# Fitting an antibody to the strands and loops of an ammonia lyase

A protein surface built from beta strands poses a mixed chemical problem. Its hydrophobic side chains are best covered, while its polar side chains and free backbone groups need new hydrogen-bond partners once water is pushed away. This site on 3-aminobutyryl-CoA ammonia lyase from Shimazuella alba has both demands, along with neighbouring loops rich in proline and leucine.

The target sequence is: MKAIIRVRISQHDAHYGGGLVSGAQILGLFGDAATEVLIRQDGDEGLFVAYDEVVFLAPVYAGDFLEVSATLERKGNRSRKFSFQAIKVIEASRDLSQPSKAHVLAPPVVVANASGTCVIPRQGSK

The binder is an antibody Fv that starts as: VH: EVQLLESGGGLVQPGGSLRLSCAASGFSLSSGGNNWVRQAPGKGLEWVSSIYFGGGNIYYADSVKGRFTISRDNSKNTLYLQMNSLRAEDTAVYYCAGYAIRKQMLVWGQGTTVTVSS VL: DIQMTQSPSSLSASVGDRVTITCRSSQRVHDSLNWYQQKPGKAPKLLIFVATYLQSGVPSRFRGSGSETDFTLTISGLQPEDSATYYCQQFFRARQTFGGGTKVEIK

Residues are numbered sequentially along each chain, not by an antibody scheme, and binder residues are marked VH or VL. Every structure and outcome here is a computed view of the interface, with no laboratory measurement behind it. Each candidate is made from the best design so far and compared with it.

## VL D31R

VL Asp31 lies in CDR-L1, and its contacts are unknown because the starting design cannot be placed reliably on the target. Is it true that arginine here would impair recognition?

No, recognition is predicted to improve, and the swap is carried forward. VL Arg31 only grazes target Gln85 and Ile87. Removing a negative charge or gaining reach may help, but such light contacts do not settle the reason.

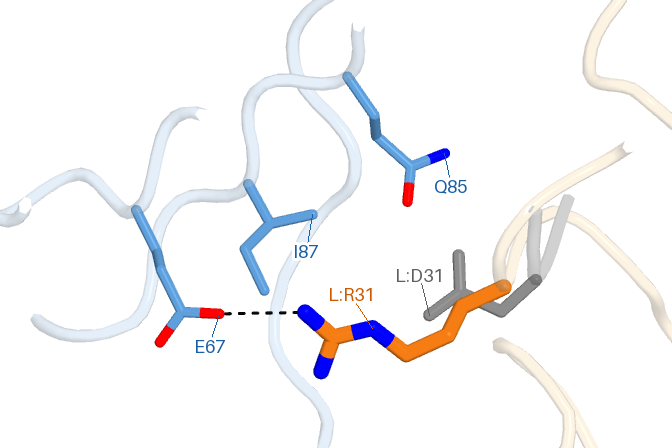
VL D31R beside target Glu67, Gln85 and Ile87, with the old side chain in gray, the new one in orange and target residues in blue. Dashes in these pictures mark polar contacts in a single prediction; a bond that most other predictions lack is treated as absent in the text.

## VL F92K

In CDR-L3, VL Phe92 rests against target Ser83 and Asn113, and its backbone hydrogen-bonds to Asn113. Is lysine here enhancing, neutral or detrimental for affinity?

It is predicted to be strongly detrimental, so phenylalanine stays. The candidate has no dependable pose. A flexible, charged chain is probably a poor substitute for a broad ring lying across these strands.

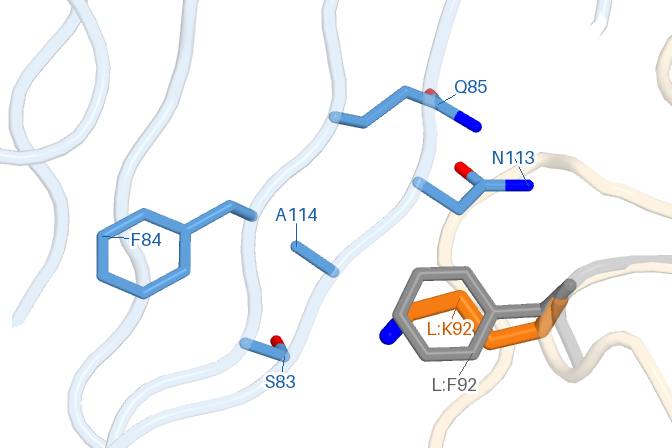
VL F92K with target Ser83, Phe84, Gln85, Asn113 and Ala114.

## VH F53Y

VH Phe53 in CDR-H2 nestles against target Phe56, Leu57, Ala58 and Pro59. Does tyrosine favour or disfavour binding?

It does neither in the prediction, and the swap is not kept. Tyrosine covers the same four residues, suggesting that the ring does the work and the hydroxyl adds little.

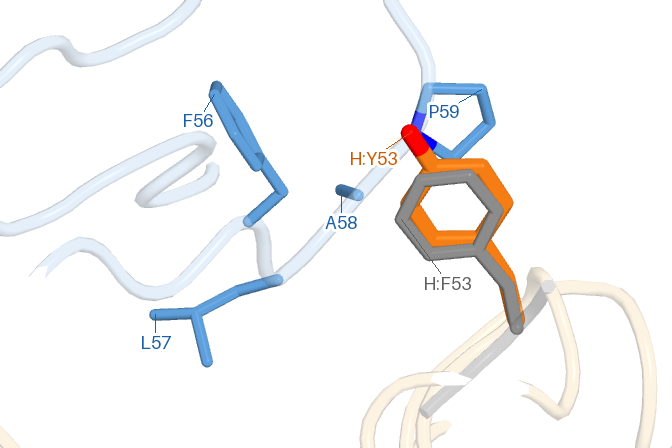
VH F53Y with target Phe56, Leu57, Ala58 and Pro59.

## VH G33R

VH Gly33 in CDR-H1 just brushes target Leu57. Does arginine here weaken or strengthen the association?

It weakens the predicted association, and glycine remains. The antibody can no longer be placed with confidence, perhaps because a long, charged side chain fits poorly beside the hydrophobic leucine.

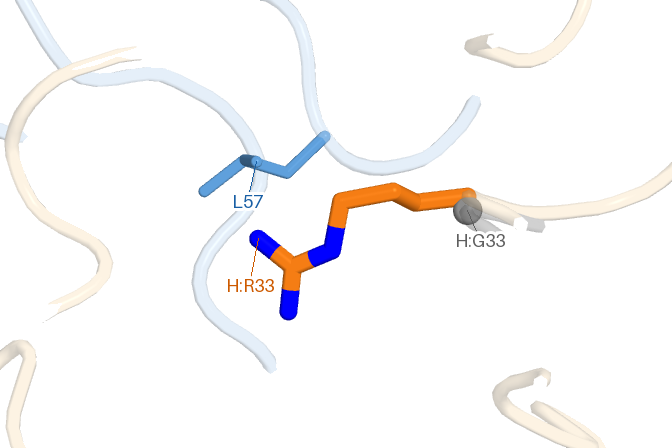
VH G33R with target Leu57.

## VL Y53G

VL Tyr53 in CDR-L2 lies against target Pro107 and Pro108. Is it true that cutting it back to glycine would impair recognition?

No, predicted recognition improves greatly, and this becomes the best design so far. VL Gly53 only skims Pro107, but other contacts appear. VL Val50 now meets target Pro107, while VL Arg31 leans on target Pro108 and hydrogen-bonds through its backbone to target Gln85. The tyrosine may have been holding its neighbours away from the surface, at a cost greater than the value of its own contacts.

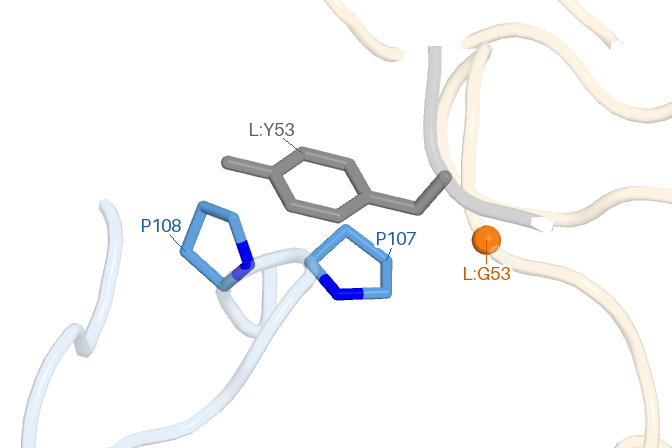
VL Y53G with target Pro107 and Pro108.

## VH S31D/VL L33F

VH Ser31 in CDR-H1 lightly touches target Pro59, while VL Leu33 in CDR-L1 has no lasting target contact. Is swapping them for aspartate and phenylalanine enhancing, neutral or detrimental?

The pair enhances computed affinity, and both swaps are carried forward. VH Asp31 still only brushes Pro59, and VL Phe33 gains no steady contact. The contacts do not explain the gain, and neither swap can be credited alone.

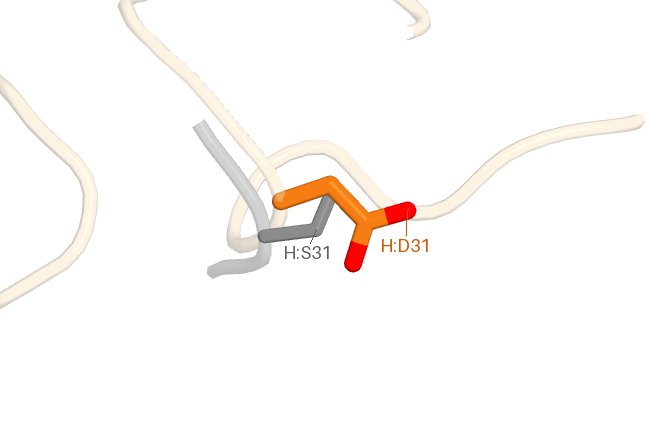
VH S31D, with no target residue near enough to draw.

## VH N57W/Y59F

In CDR-H2, VH Asn57 grazes target Phe56 and VH Tyr59 sits against target Val55. Do tryptophan and phenylalanine in their places favour or disfavour binding?

They disfavour predicted binding and are dropped. VH Trp57 does press against Phe56, but VH Phe59 leaves Val55 and merely skims target Glu53, and VH Phe53 loses its packing with target Pro59. The bulky tryptophan may shift the loop, although this candidate cannot separate the two swaps.

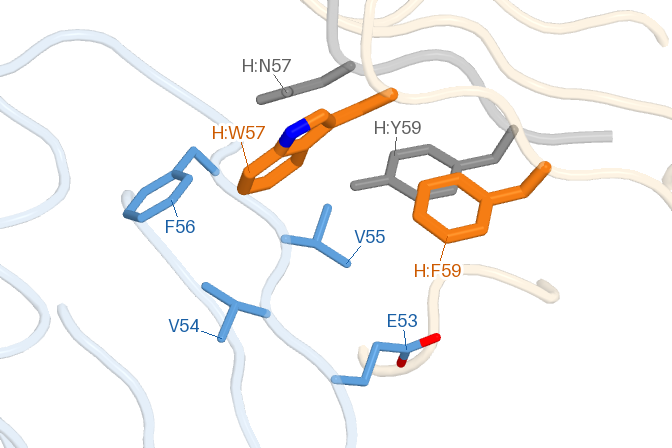
VH N57W/Y59F with target Glu53, Val54, Val55 and Phe56.

## VH F53Y in the current background

VH Phe53 still covers the target stretch from Phe56 to Pro59. With the intervening changes in place, does tyrosine weaken or strengthen the association?

Again it does neither in the model, and phenylalanine stays. The ring keeps all four partners. Elsewhere, VL Arg93 gains a hydrogen bond to target Ser115 and VH Tyr52 loses its packing with target Val55, changes that may be minor or may cancel.

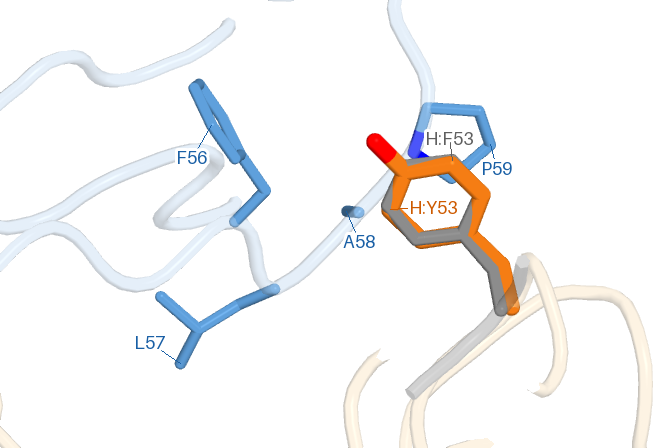
VH F53Y beside the target stretch from Phe56 to Pro59.

## VH Y59N/VL F92Y

VH Tyr59 rests on target Val55, while VL Phe92 holds target Asn113 through packing and a backbone hydrogen bond. Is it true that asparagine and tyrosine, respectively, would impair recognition?

Yes, recognition is predicted to suffer, and neither swap is kept. VH Asn59 has no steady target contact. VL Tyr92 retains the Asn113 contacts and adds hydrogen bonds to the backbone of target Phe84 and Ala114, while VL Arg93 bonds to target Ser115. The cost could come from losing the VH ring or from burying the new hydroxyl. Either way, extra hydrogen bonds do not guarantee a better design.

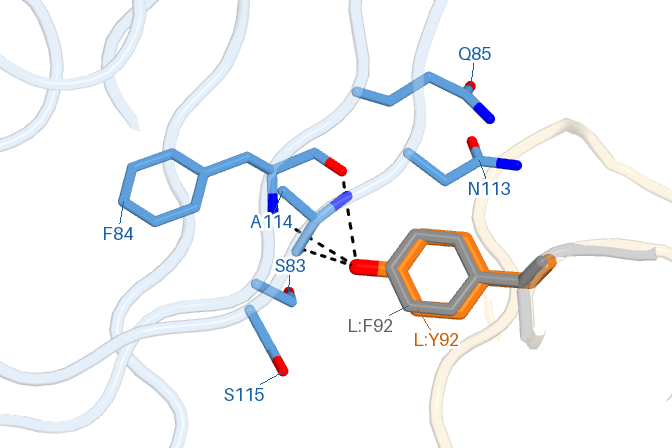
VL F92Y with target residues including Phe84, Asn113, Ala114 and Ser115.

## VL V29F

VL Val29 in CDR-L1 makes only glancing contact with target Gln85. Is phenylalanine here enhancing, neutral or detrimental?

It is strongly detrimental to predicted affinity, so valine stays. VL Phe29 grazes target Ser83, and the surrounding contacts rearrange. VL His30 loses its hydrogen bond to Ser83, and VL Arg31 loses both its backbone bond to Gln85 and its packing with target Pro108.

New contacts fail to compensate: the VL His30 backbone bonds to Gln85, VL Phe92 meets Ser83, and VH Gln104 meets target Leu105. Valine probably supports the loop shape that positions its neighbours.

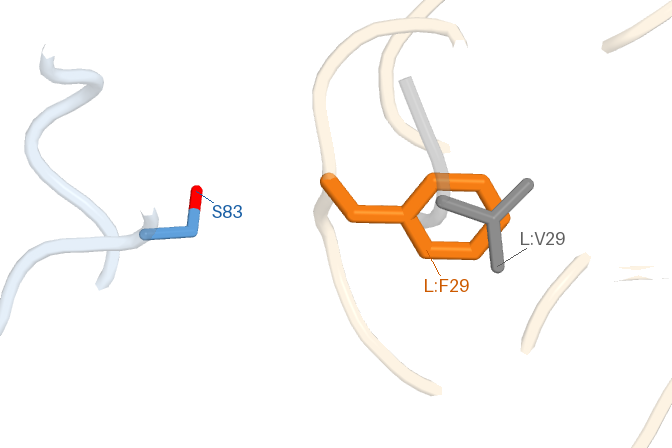
VL V29F with target Ser83.

## VH Y52S

VH Tyr52 in CDR-H2 lies across target Val55 and Leu57. Does the much smaller serine favour or disfavour binding?

Predicted binding barely moves, and the swap is not adopted. VH Ser52 just reaches target Phe56, and VH Tyr59 also loses its packing with Val55. Covering Val55 therefore seems to matter less than the structure suggests.

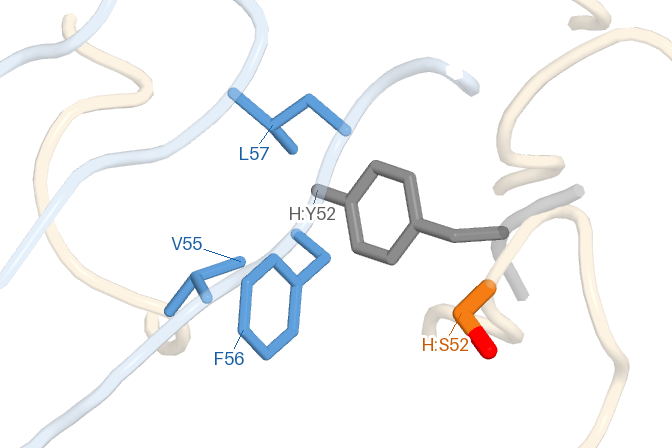
VH Y52S with target Val55, Phe56 and Leu57.

## VH G32D

VH Gly32 in CDR-H1 sits at the edge of contact with target Leu57. Does aspartate weaken or strengthen the association?

It weakens the modelled association, and glycine is retained. VH Asp32 only brushes target Leu57 and Ala58. Their nonpolar side chains offer a carboxylate no partner, and the loop may also need glycine's backbone freedom.

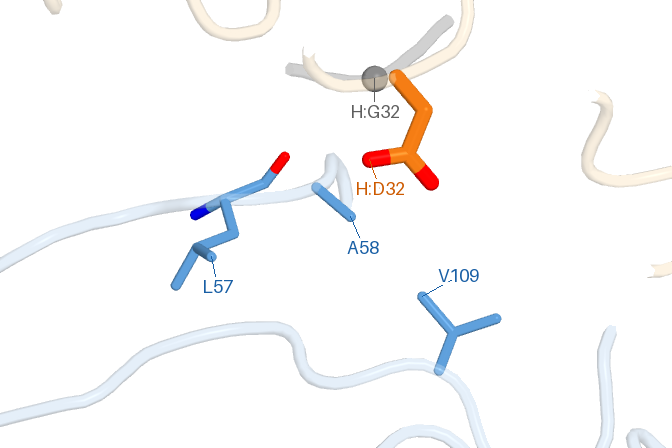
VH G32D with target Leu57, Ala58 and Val109.

## VH Y59F

VH Tyr59, which leans on target Val55, now changes on its own. Is it true that phenylalanine would impair recognition?

No, predicted recognition holds steady, and the best design so far keeps its tyrosine. VH Phe59 still meets Val55, so the hydroxyl appears dispensable. This points to the tryptophan, alone or in combination, as the likely problem in VH N57W/Y59F.

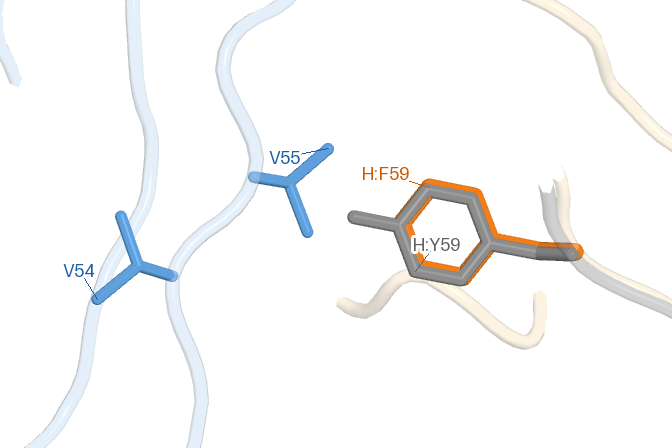
VH Y59F with target Val54 and Val55.

## VL V29Q

VL Val29, in faint contact with target Gln85, is swapped for the longer, polar glutamine. Is the effect enhancing, neutral or detrimental?

The predicted effect is strongly detrimental, and valine stays. No reliable pose emerges. Since an aromatic and a polar replacement both fare badly, CDR-L1 probably needs a compact hydrophobic residue here.

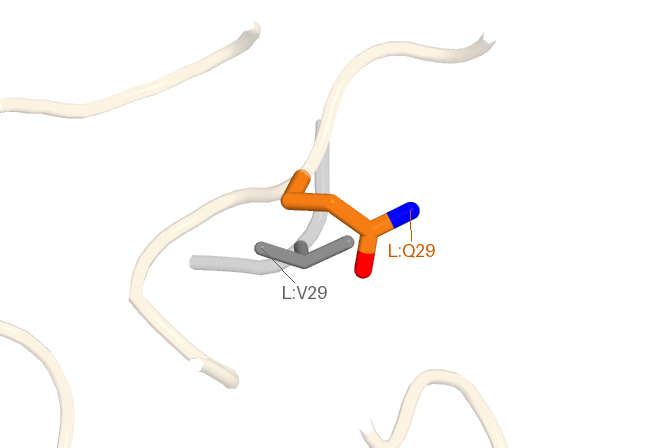
VL V29Q laid onto the earlier design's pose, with no target residue near enough to draw.

## The resulting design

The best design overall carries VH S31D and VL D31R/L33F/Y53G. It is predicted to bind far better than the start, and its interface is modelled with confidence.

Its sequence is: VH: EVQLLESGGGLVQPGGSLRLSCAASGFSLSDGGNNWVRQAPGKGLEWVSSIYFGGGNIYYADSVKGRFTISRDNSKNTLYLQMNSLRAEDTAVYYCAGYAIRKQMLVWGQGTTVTVSS VL: DIQMTQSPSSLSASVGDRVTITCRSSQRVHRSFNWYQQKPGKAPKLLIFVATGLQSGVPSRFRGSGSETDFTLTISGLQPEDSATYYCQQFFRARQTFGGGTKVEIK

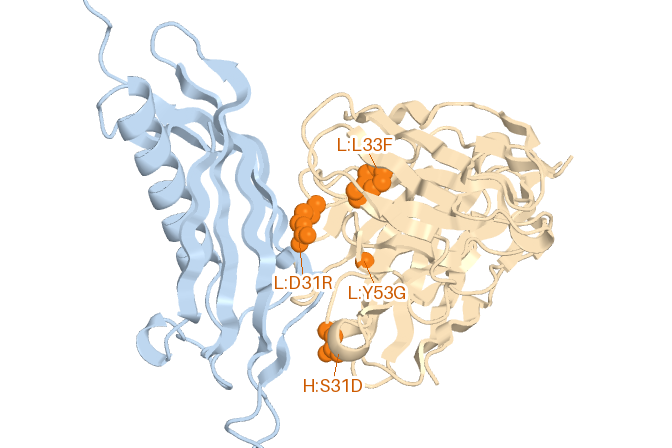
The final complex, with the target in pale blue, the binder in pale orange and side chains that differ from the start as orange spheres.

## What this target wants from a binder

The predictions favour nonpolar cover for the target's loops. An aromatic ring at VH position 53, either phenylalanine or tyrosine, spans target Phe56 to Pro59. VH Ile101 meets target Ala58, and VL Phe91 covers target Leu57 and Val110. Target Pro107 takes packing from VL Phe49 and Val50, plus a hydrogen bond to its backbone from VH Gln104. Beside it, glycine is much preferred to tyrosine at VL position 53.

Along the strands, the modelled interface is more polar. VL His30, Arg31 and Ser32 form hydrogen bonds across target Ser83, Gln85 and Asn113, with arginine favoured over aspartate at VL position 31. The CDR-L3 backbone bonds to target Asn113 and Glu53, and VL Phe92 adds aromatic packing. Salt bridges, untested by any swap, join VL Arg28 to target Glu73 and VL Glu68 to target Lys2.

The predictions argue against lysine at VL position 92, charged replacements for VH Gly32 and Gly33, larger residues at VL Val29 and, less certainly, tryptophan at VH position 57. Several of these positions hardly touch the target, so the small residues that appear to shape the loops deserve as much care as the large ones that make the contacts.